Interviewer: The target is a DnaD domain-containing protein from Bacillaceae: MVEAKKELSLIEYCKYATPTEVLKAATNGNVRGLDMLALRMVMARNKLPVEVVNVMIVYFFKTFANTVYDRNDLLKIYDHWLKHNVQTFVQAKQMTATDIHTILKKTDPA

The starting binder is: MSFKNLSLKEKLKIIISLIIKKSMPFEAFKEIINDPELFNAVKKAFEIADKYEDGKYSYQEMKEKFEKLIKEQQ

Predicted starting complex, target first:
Amino acid sequence: MVEAKKELSLIEYCKYATPTEVLKAATNGNVRGLDMLALRMVMARNKLPVEVVNVMIVYFFKTFANTVYDRNDLLKIYDHWLKHNVQTFVQAKQMTATDIHTILKKTDPA
Amino acid sequence: MSFKNLSLKEKLKIIISLIIKKSMPFEAFKEIINDPELFNAVKKAFEIADKYEDGKYSYQEMKEKFEKLIKEQQ
């Protein structure tokens, strides 16, 4: 009779996990080669804290797990958050309120 | 191998180690949320770790708080 409560969200998990584990969680264990490539590309940037990257993974793969996306799309989100000085877990959580498609449509300004 | 056969105290020690290393496996996270007694204890461990990350505790203070929490599970 254990009802799983939503008290511990996947977002809170981001504070205690590696990016690879967060990716597994966000994709329900269905990690594809494209997903790992996208993750490796953002981890190579090494400009945002790990917990911020973890929140970004949850935010991105909520929409794109098991779908077709461009290998650079996660990097576009990363660069957007970097430009907006997203440096803390709380700031990253606040960024997830924005529809991800608004960011991806505006990642190439003239 | 068999995390389920461990006592609450033994589980908490392992989970605290994972919290300190920031290396919590997703399967361990799922076990925590599906076990109300474990969840209650681990929630307190998360609060201690968060205070360390916020600068409210030194590393030594965090370790002392973890040891106290483990002791309370007797």

Designer: All structures and binding outcomes here are computed predictions, with no experiment behind them.

Interviewer: In the first trial, is there any binding penalty from the binder replacements I19→T + I32→N?

Designer: Yes, a large predicted penalty. Binder I19 only grazes target Y16, and binder I32 has no steady contact, yet the variant cannot be placed reliably. Making two hydrophobic helix residues polar may disturb the binder's own fold.

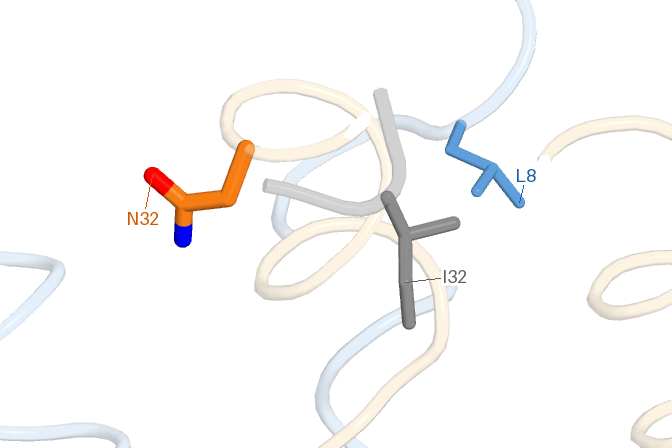
Binder I32→N, overlaid on the earlier pose near target L8, with the old side chain gray, the new one orange and the target residue blue. In every panel, a dashed line is a polar contact in that particular model; some don't hold up in repeat predictions, and the text doesn't count them.

Interviewer: Would you classify M24→F as affinity-enhancing, affinity-reducing or neutral?

Designer: Affinity-reducing, by prediction. Either loop residue rests against target Y13 and Y16 and hydrogen-bonds to both through its backbone. Binder F26 even gains target G29, so the contacts don't explain the decline.

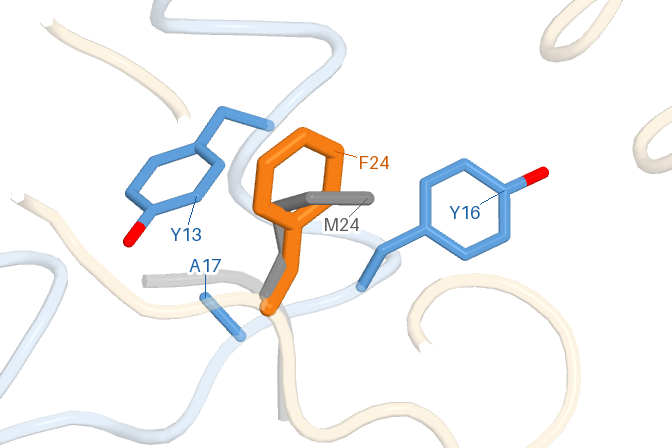
Binder M24→F beside target Y13, Y16 and A17.

Interviewer: How would binding shift with M24→L + F39→S?

Designer: It is predicted to strengthen greatly, making this the best design so far. Leucine keeps methionine's contacts. In helix 3, serine brushes target L8, where phenylalanine had no steady partner. Binder V42 also gains target L8, and binder F46 adds a backbone hydrogen bond to target Y16. Neither replacement can be credited alone.

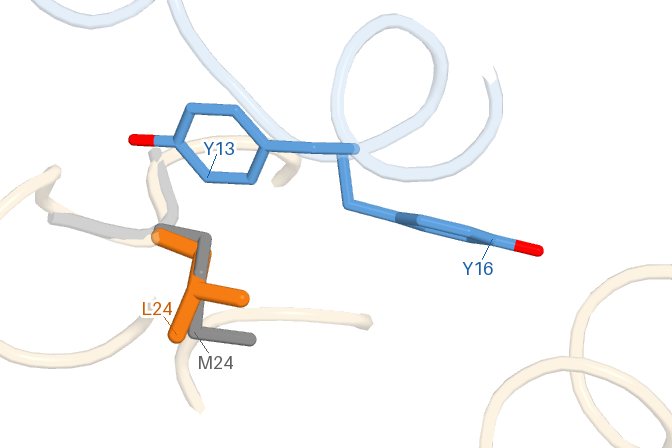
Binder M24→L beside target Y13 and Y16.

Interviewer: Does adding L24→Y + F26→N make a stronger binder?

Designer: No, a far weaker one is predicted, with no dependable pose. Beforehand, binder L24 lies against target Y13 and Y16, and binder F26, in helix 2, covers target K24, A25 and N28. Tyrosine may crowd the first patch, while asparagine may cover too little of the second.

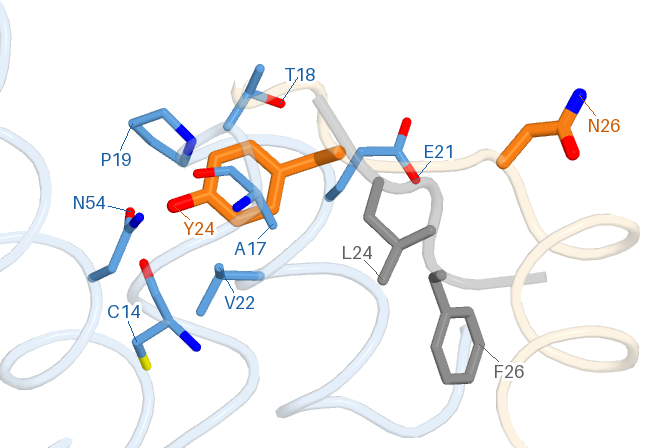
Binder L24→Y + F26→N, overlaid on the earlier pose near target A17, T18 and E21.

Interviewer: Does binding get worse or better with I20→E + K22→Q?

Designer: Worse, the prediction says. Glutamine meets target Y16 as the loop lysine does, and binder position 20 has no steady contact either way. Glutamate might unsettle helix 1, but the contacts offer no explanation.

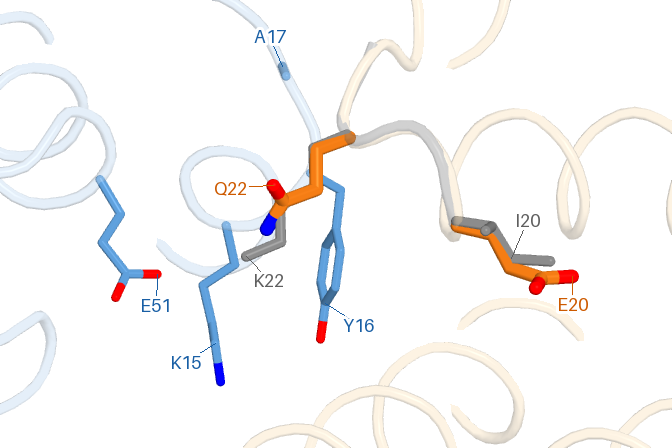
Binder I20→E + K22→Q with target K15, Y16 and E51.

Interviewer: Is the binder worse after I19→M + P25→A + F29→E than the best design so far?

Designer: Yes, much worse in the model, and its placement becomes uncertain. Binder I19 ordinarily touches target Y16, and binder P25's backbone bonds to target Y13. Binder F29 sits against target L8, L10 and Y13, a hydrophobic patch that probably suits a charge poorly, though that replacement isn't isolated.

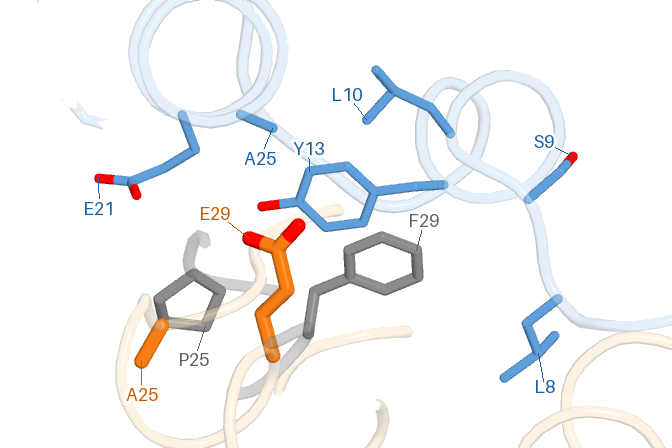
Binder P25→A + F29→E, overlaid on the earlier pose near target L8, L10 and Y13.

Interviewer: Any penalty from L18→M + S23→I + F46→R?

Designer: Yes, a large computed one. Binder position 18 loses its faint touch on target Y16, while position 23 keeps its backbone bond there. Arginine trades phenylalanine's packing against target L8 for target K15, perhaps an awkward neighbour for another positive charge. Despite gains elsewhere, the binder's loop also loses two ways of holding target Y13: L24's packing and P25's backbone bond.

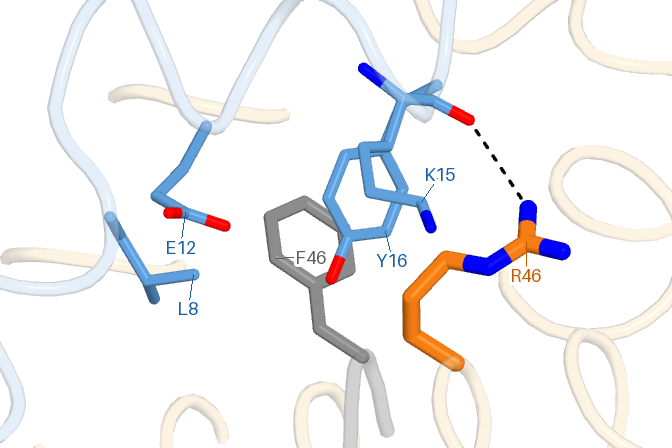
Binder F46→R with target L8, K15 and Y16.

Interviewer: How would you classify K43→F?

Designer: As reducing predicted affinity. This helix 3 position switches from target L8 to S9, and binder V42 and F46 also let go of that leucine. Leaving it less covered may be the cost.

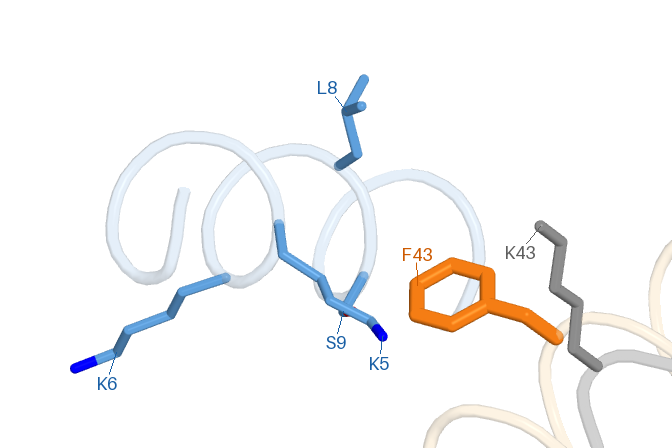
Binder K43→F near target K6, L8 and S9.

Interviewer: How would binding shift with P25→T + K43→F + F46→M?

Designer: It is expected to strengthen, and all three carry forward. Threonine keeps proline's backbone bond to target Y13 and adds packing against target E21. Binder F43 spans target K6, E7 and L8, where lysine met only the leucine. Binder M46 retains packing against target L8 and Y16, though a backbone bond goes. Since K43→F alone fares worse, its value seems to depend on the accompanying replacements.

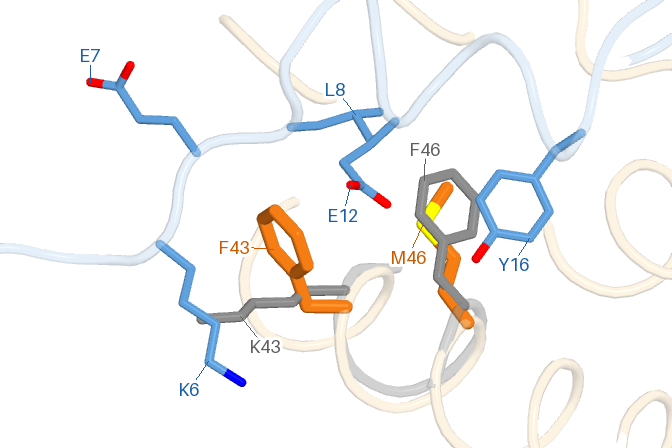
Binder K43→F + F46→M with target K6, E7, L8 and Y16.

Interviewer: Is the K22→R + E47→R + D50→L variant a stronger binder?

Designer: No, it is modelled as far weaker. Binder R22 exchanges lysine's glancing contacts for a salt bridge to target E51, and binder position 47 stays unengaged. Leucine gives up binder D50's salt bridge to target K15 and hydrogen bond to target Y16, plausibly outweighing the gain.

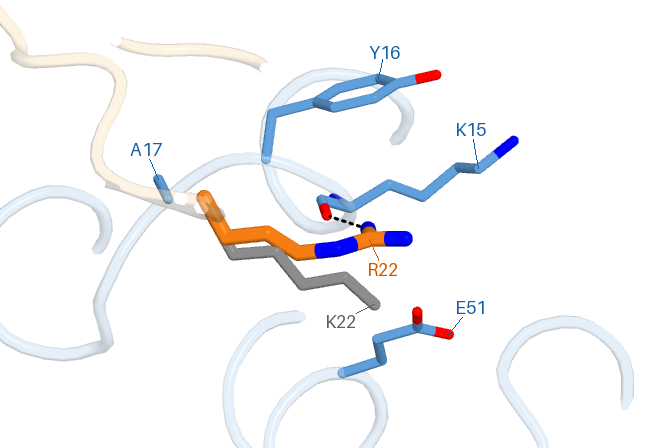
Binder K22→R with target K15, Y16 and E51.

Interviewer: Worse or better with F26→Y + F43→Y?

Designer: Most likely neither, by prediction, so both phenylalanines stay. Binder Y26 keeps the old contacts and adds target G29, while binder Y43 holds target K6 but loses E7 and L8. These effects may cancel, or both may be small.

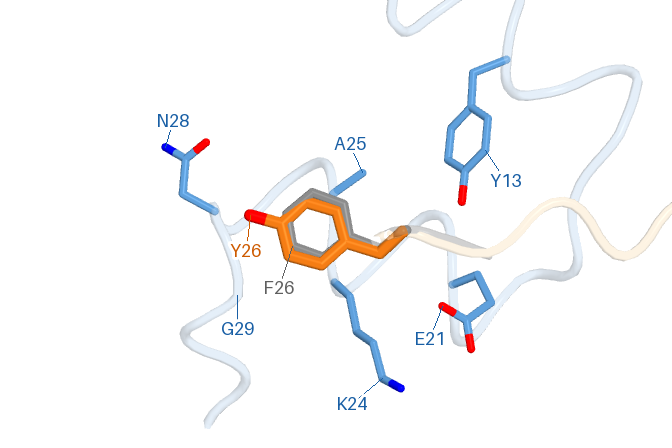
Binder F26→Y with target K24, A25, N28 and G29.

Interviewer: Is the binder worse after L18→M + S23→F + F26→L?

Designer: Yes, predicted binding is much worse. Binder position 18 still grazes target Y16, and binder F23 adds target T18. However, the smaller L26 no longer reaches target N28, and binder T25 loses its hold on target Y13 and E21. The loop and adjoining helix may sit less snugly.

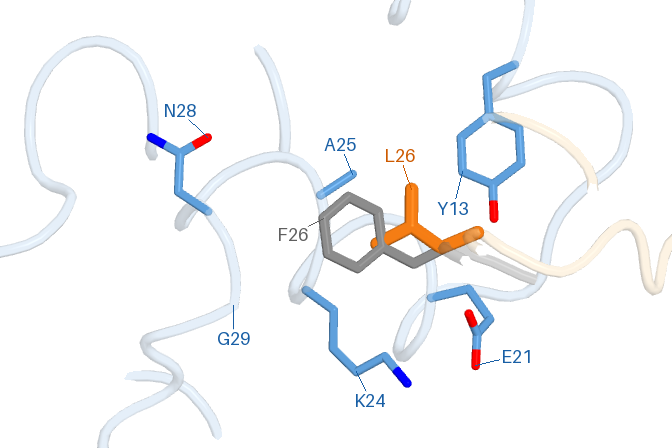
Binder F26→L with target K24, A25 and N28.

Interviewer: Any penalty from F26→Y + I32→W + F43→W?

Designer: Yes, a large one is predicted, and no trustworthy pose emerges. Binder I32 and F43 both meet target L8 beforehand, so two tryptophans may overcrowd that area. Tyrosine at binder position 26 seems a less likely cause, having been tolerated earlier.

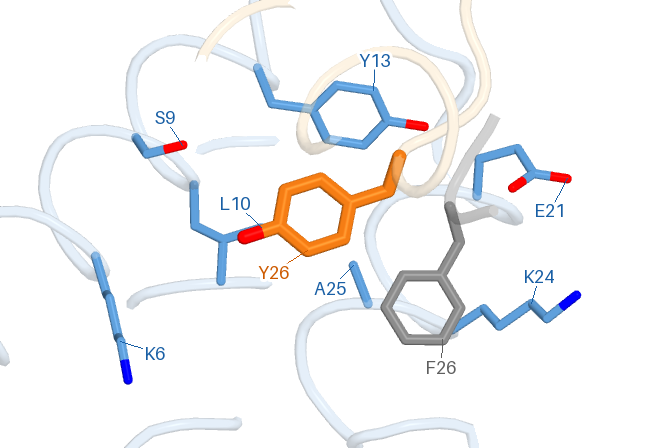
Binder F26→Y with target Y13, E21, K24 and A25.

Interviewer: Is I33→N enhancing, reducing or neutral?

Designer: It enhances predicted affinity and is kept. In helix 2, isoleucine only skims target L8. Asparagine settles against target E7 and L8 and hydrogen-bonds to the latter's backbone, while binder S39 gains a bond to target K6's backbone. An amide probably suits the free backbone groups of this target loop.

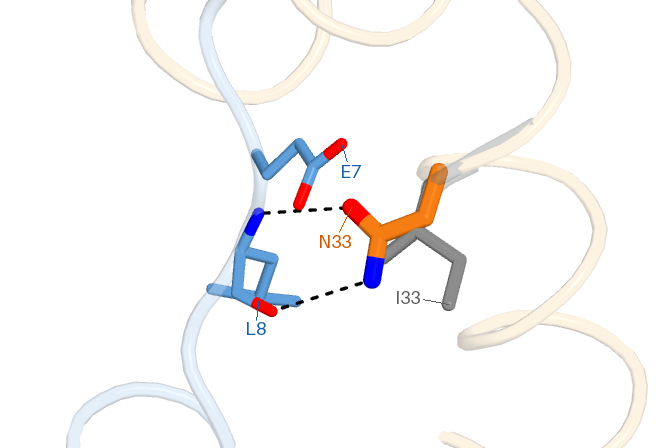
Binder I33→N beside target E7 and L8.

Interviewer: How would binding shift with I19→L + D50→L?

Designer: It is expected to weaken. Binder L19 still touches target Y16, but binder I32 loses target L8, and binder position 50 again loses its links to target K15 and Y16. Both trials containing D50→L decline, suggesting that aspartate matters, although neither isolates it.

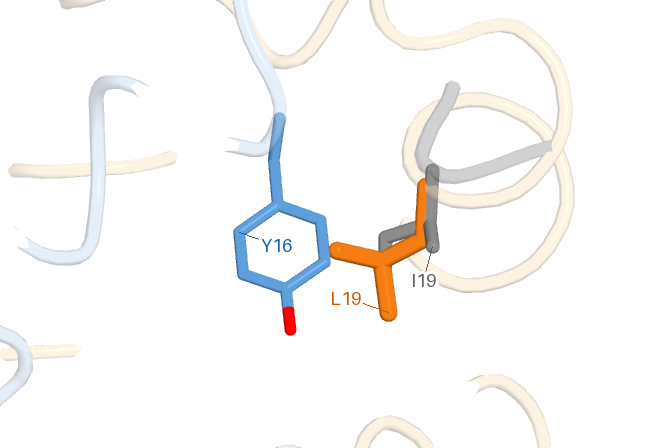
Binder I19→L beside target Y16.

Interviewer: Is the K22→W + L24→I variant stronger?

Designer: No, it is predicted to be weaker. Isoleucine preserves leucine's contacts, and tryptophan leans on target Y16, which lysine only brushes. Helix 2 gains target A25 and G29, but binder I19 loses target Y16, perhaps displaced by the bulky ring.

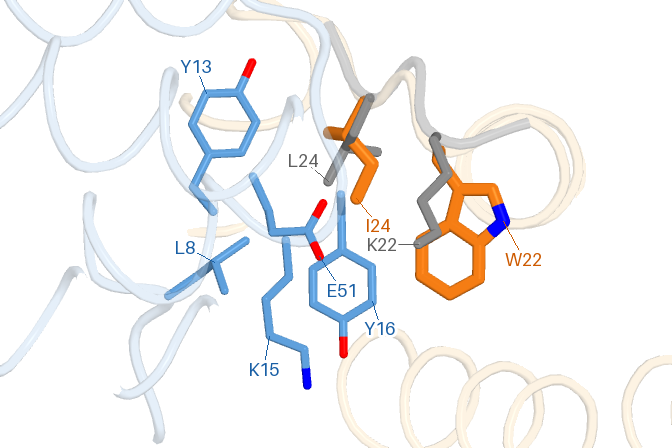
Binder K22→W + L24→I with target Y13, K15 and Y16.

Interviewer: Which design is best overall?

Designer: The one carrying M24→L + P25→T + I33→N + F39→S + K43→F + F46→M. It has a confidently modelled interface and is predicted to bind far better than the start.

Its sequence is: MSFKNLSLKEKLKIIISLIIKKSLTFEAFKEINNDPELSNAVFKAMEIADKYEDGKYSYQEMKEKFEKLIKEQQ

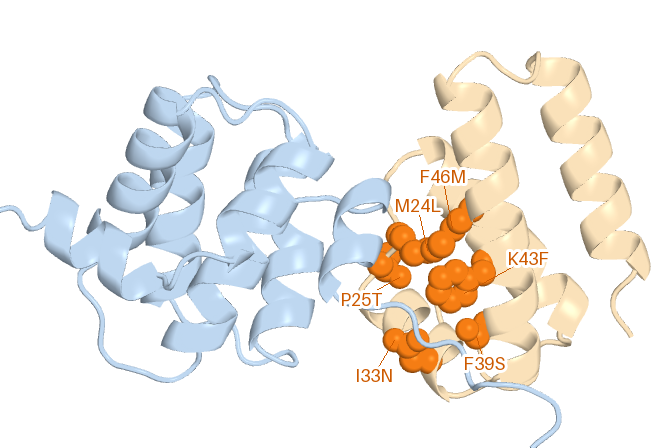
The final complex, with the target pale blue, the binder pale orange and side chains that differ from the start as orange spheres.

Interviewer: What does this target want from a binder?

Designer: The predictions favor backbone hydrogen bonds from binder positions 23 to 26 to target Y13, Y16 and E21, with leucine at binder position 24 and an aromatic ring at 26. They favor hydrophobic cover for target L8, Y13 and Y16, supplied by binder I19, F29, I32, F43 and M46, with F43 favored only alongside T25 and M46. Around that patch they favor polar partners: binder N33 and S39 for the target loop's backbone, binder N40 for target E3, and binder D50 for target K15 and Y16.

Mostly from combined replacements, they argue against aromatics at binder position 24, polar residues at 19, 29 or 32, arginine at 46, paired tryptophans near target L8, and giving up the binder's D50.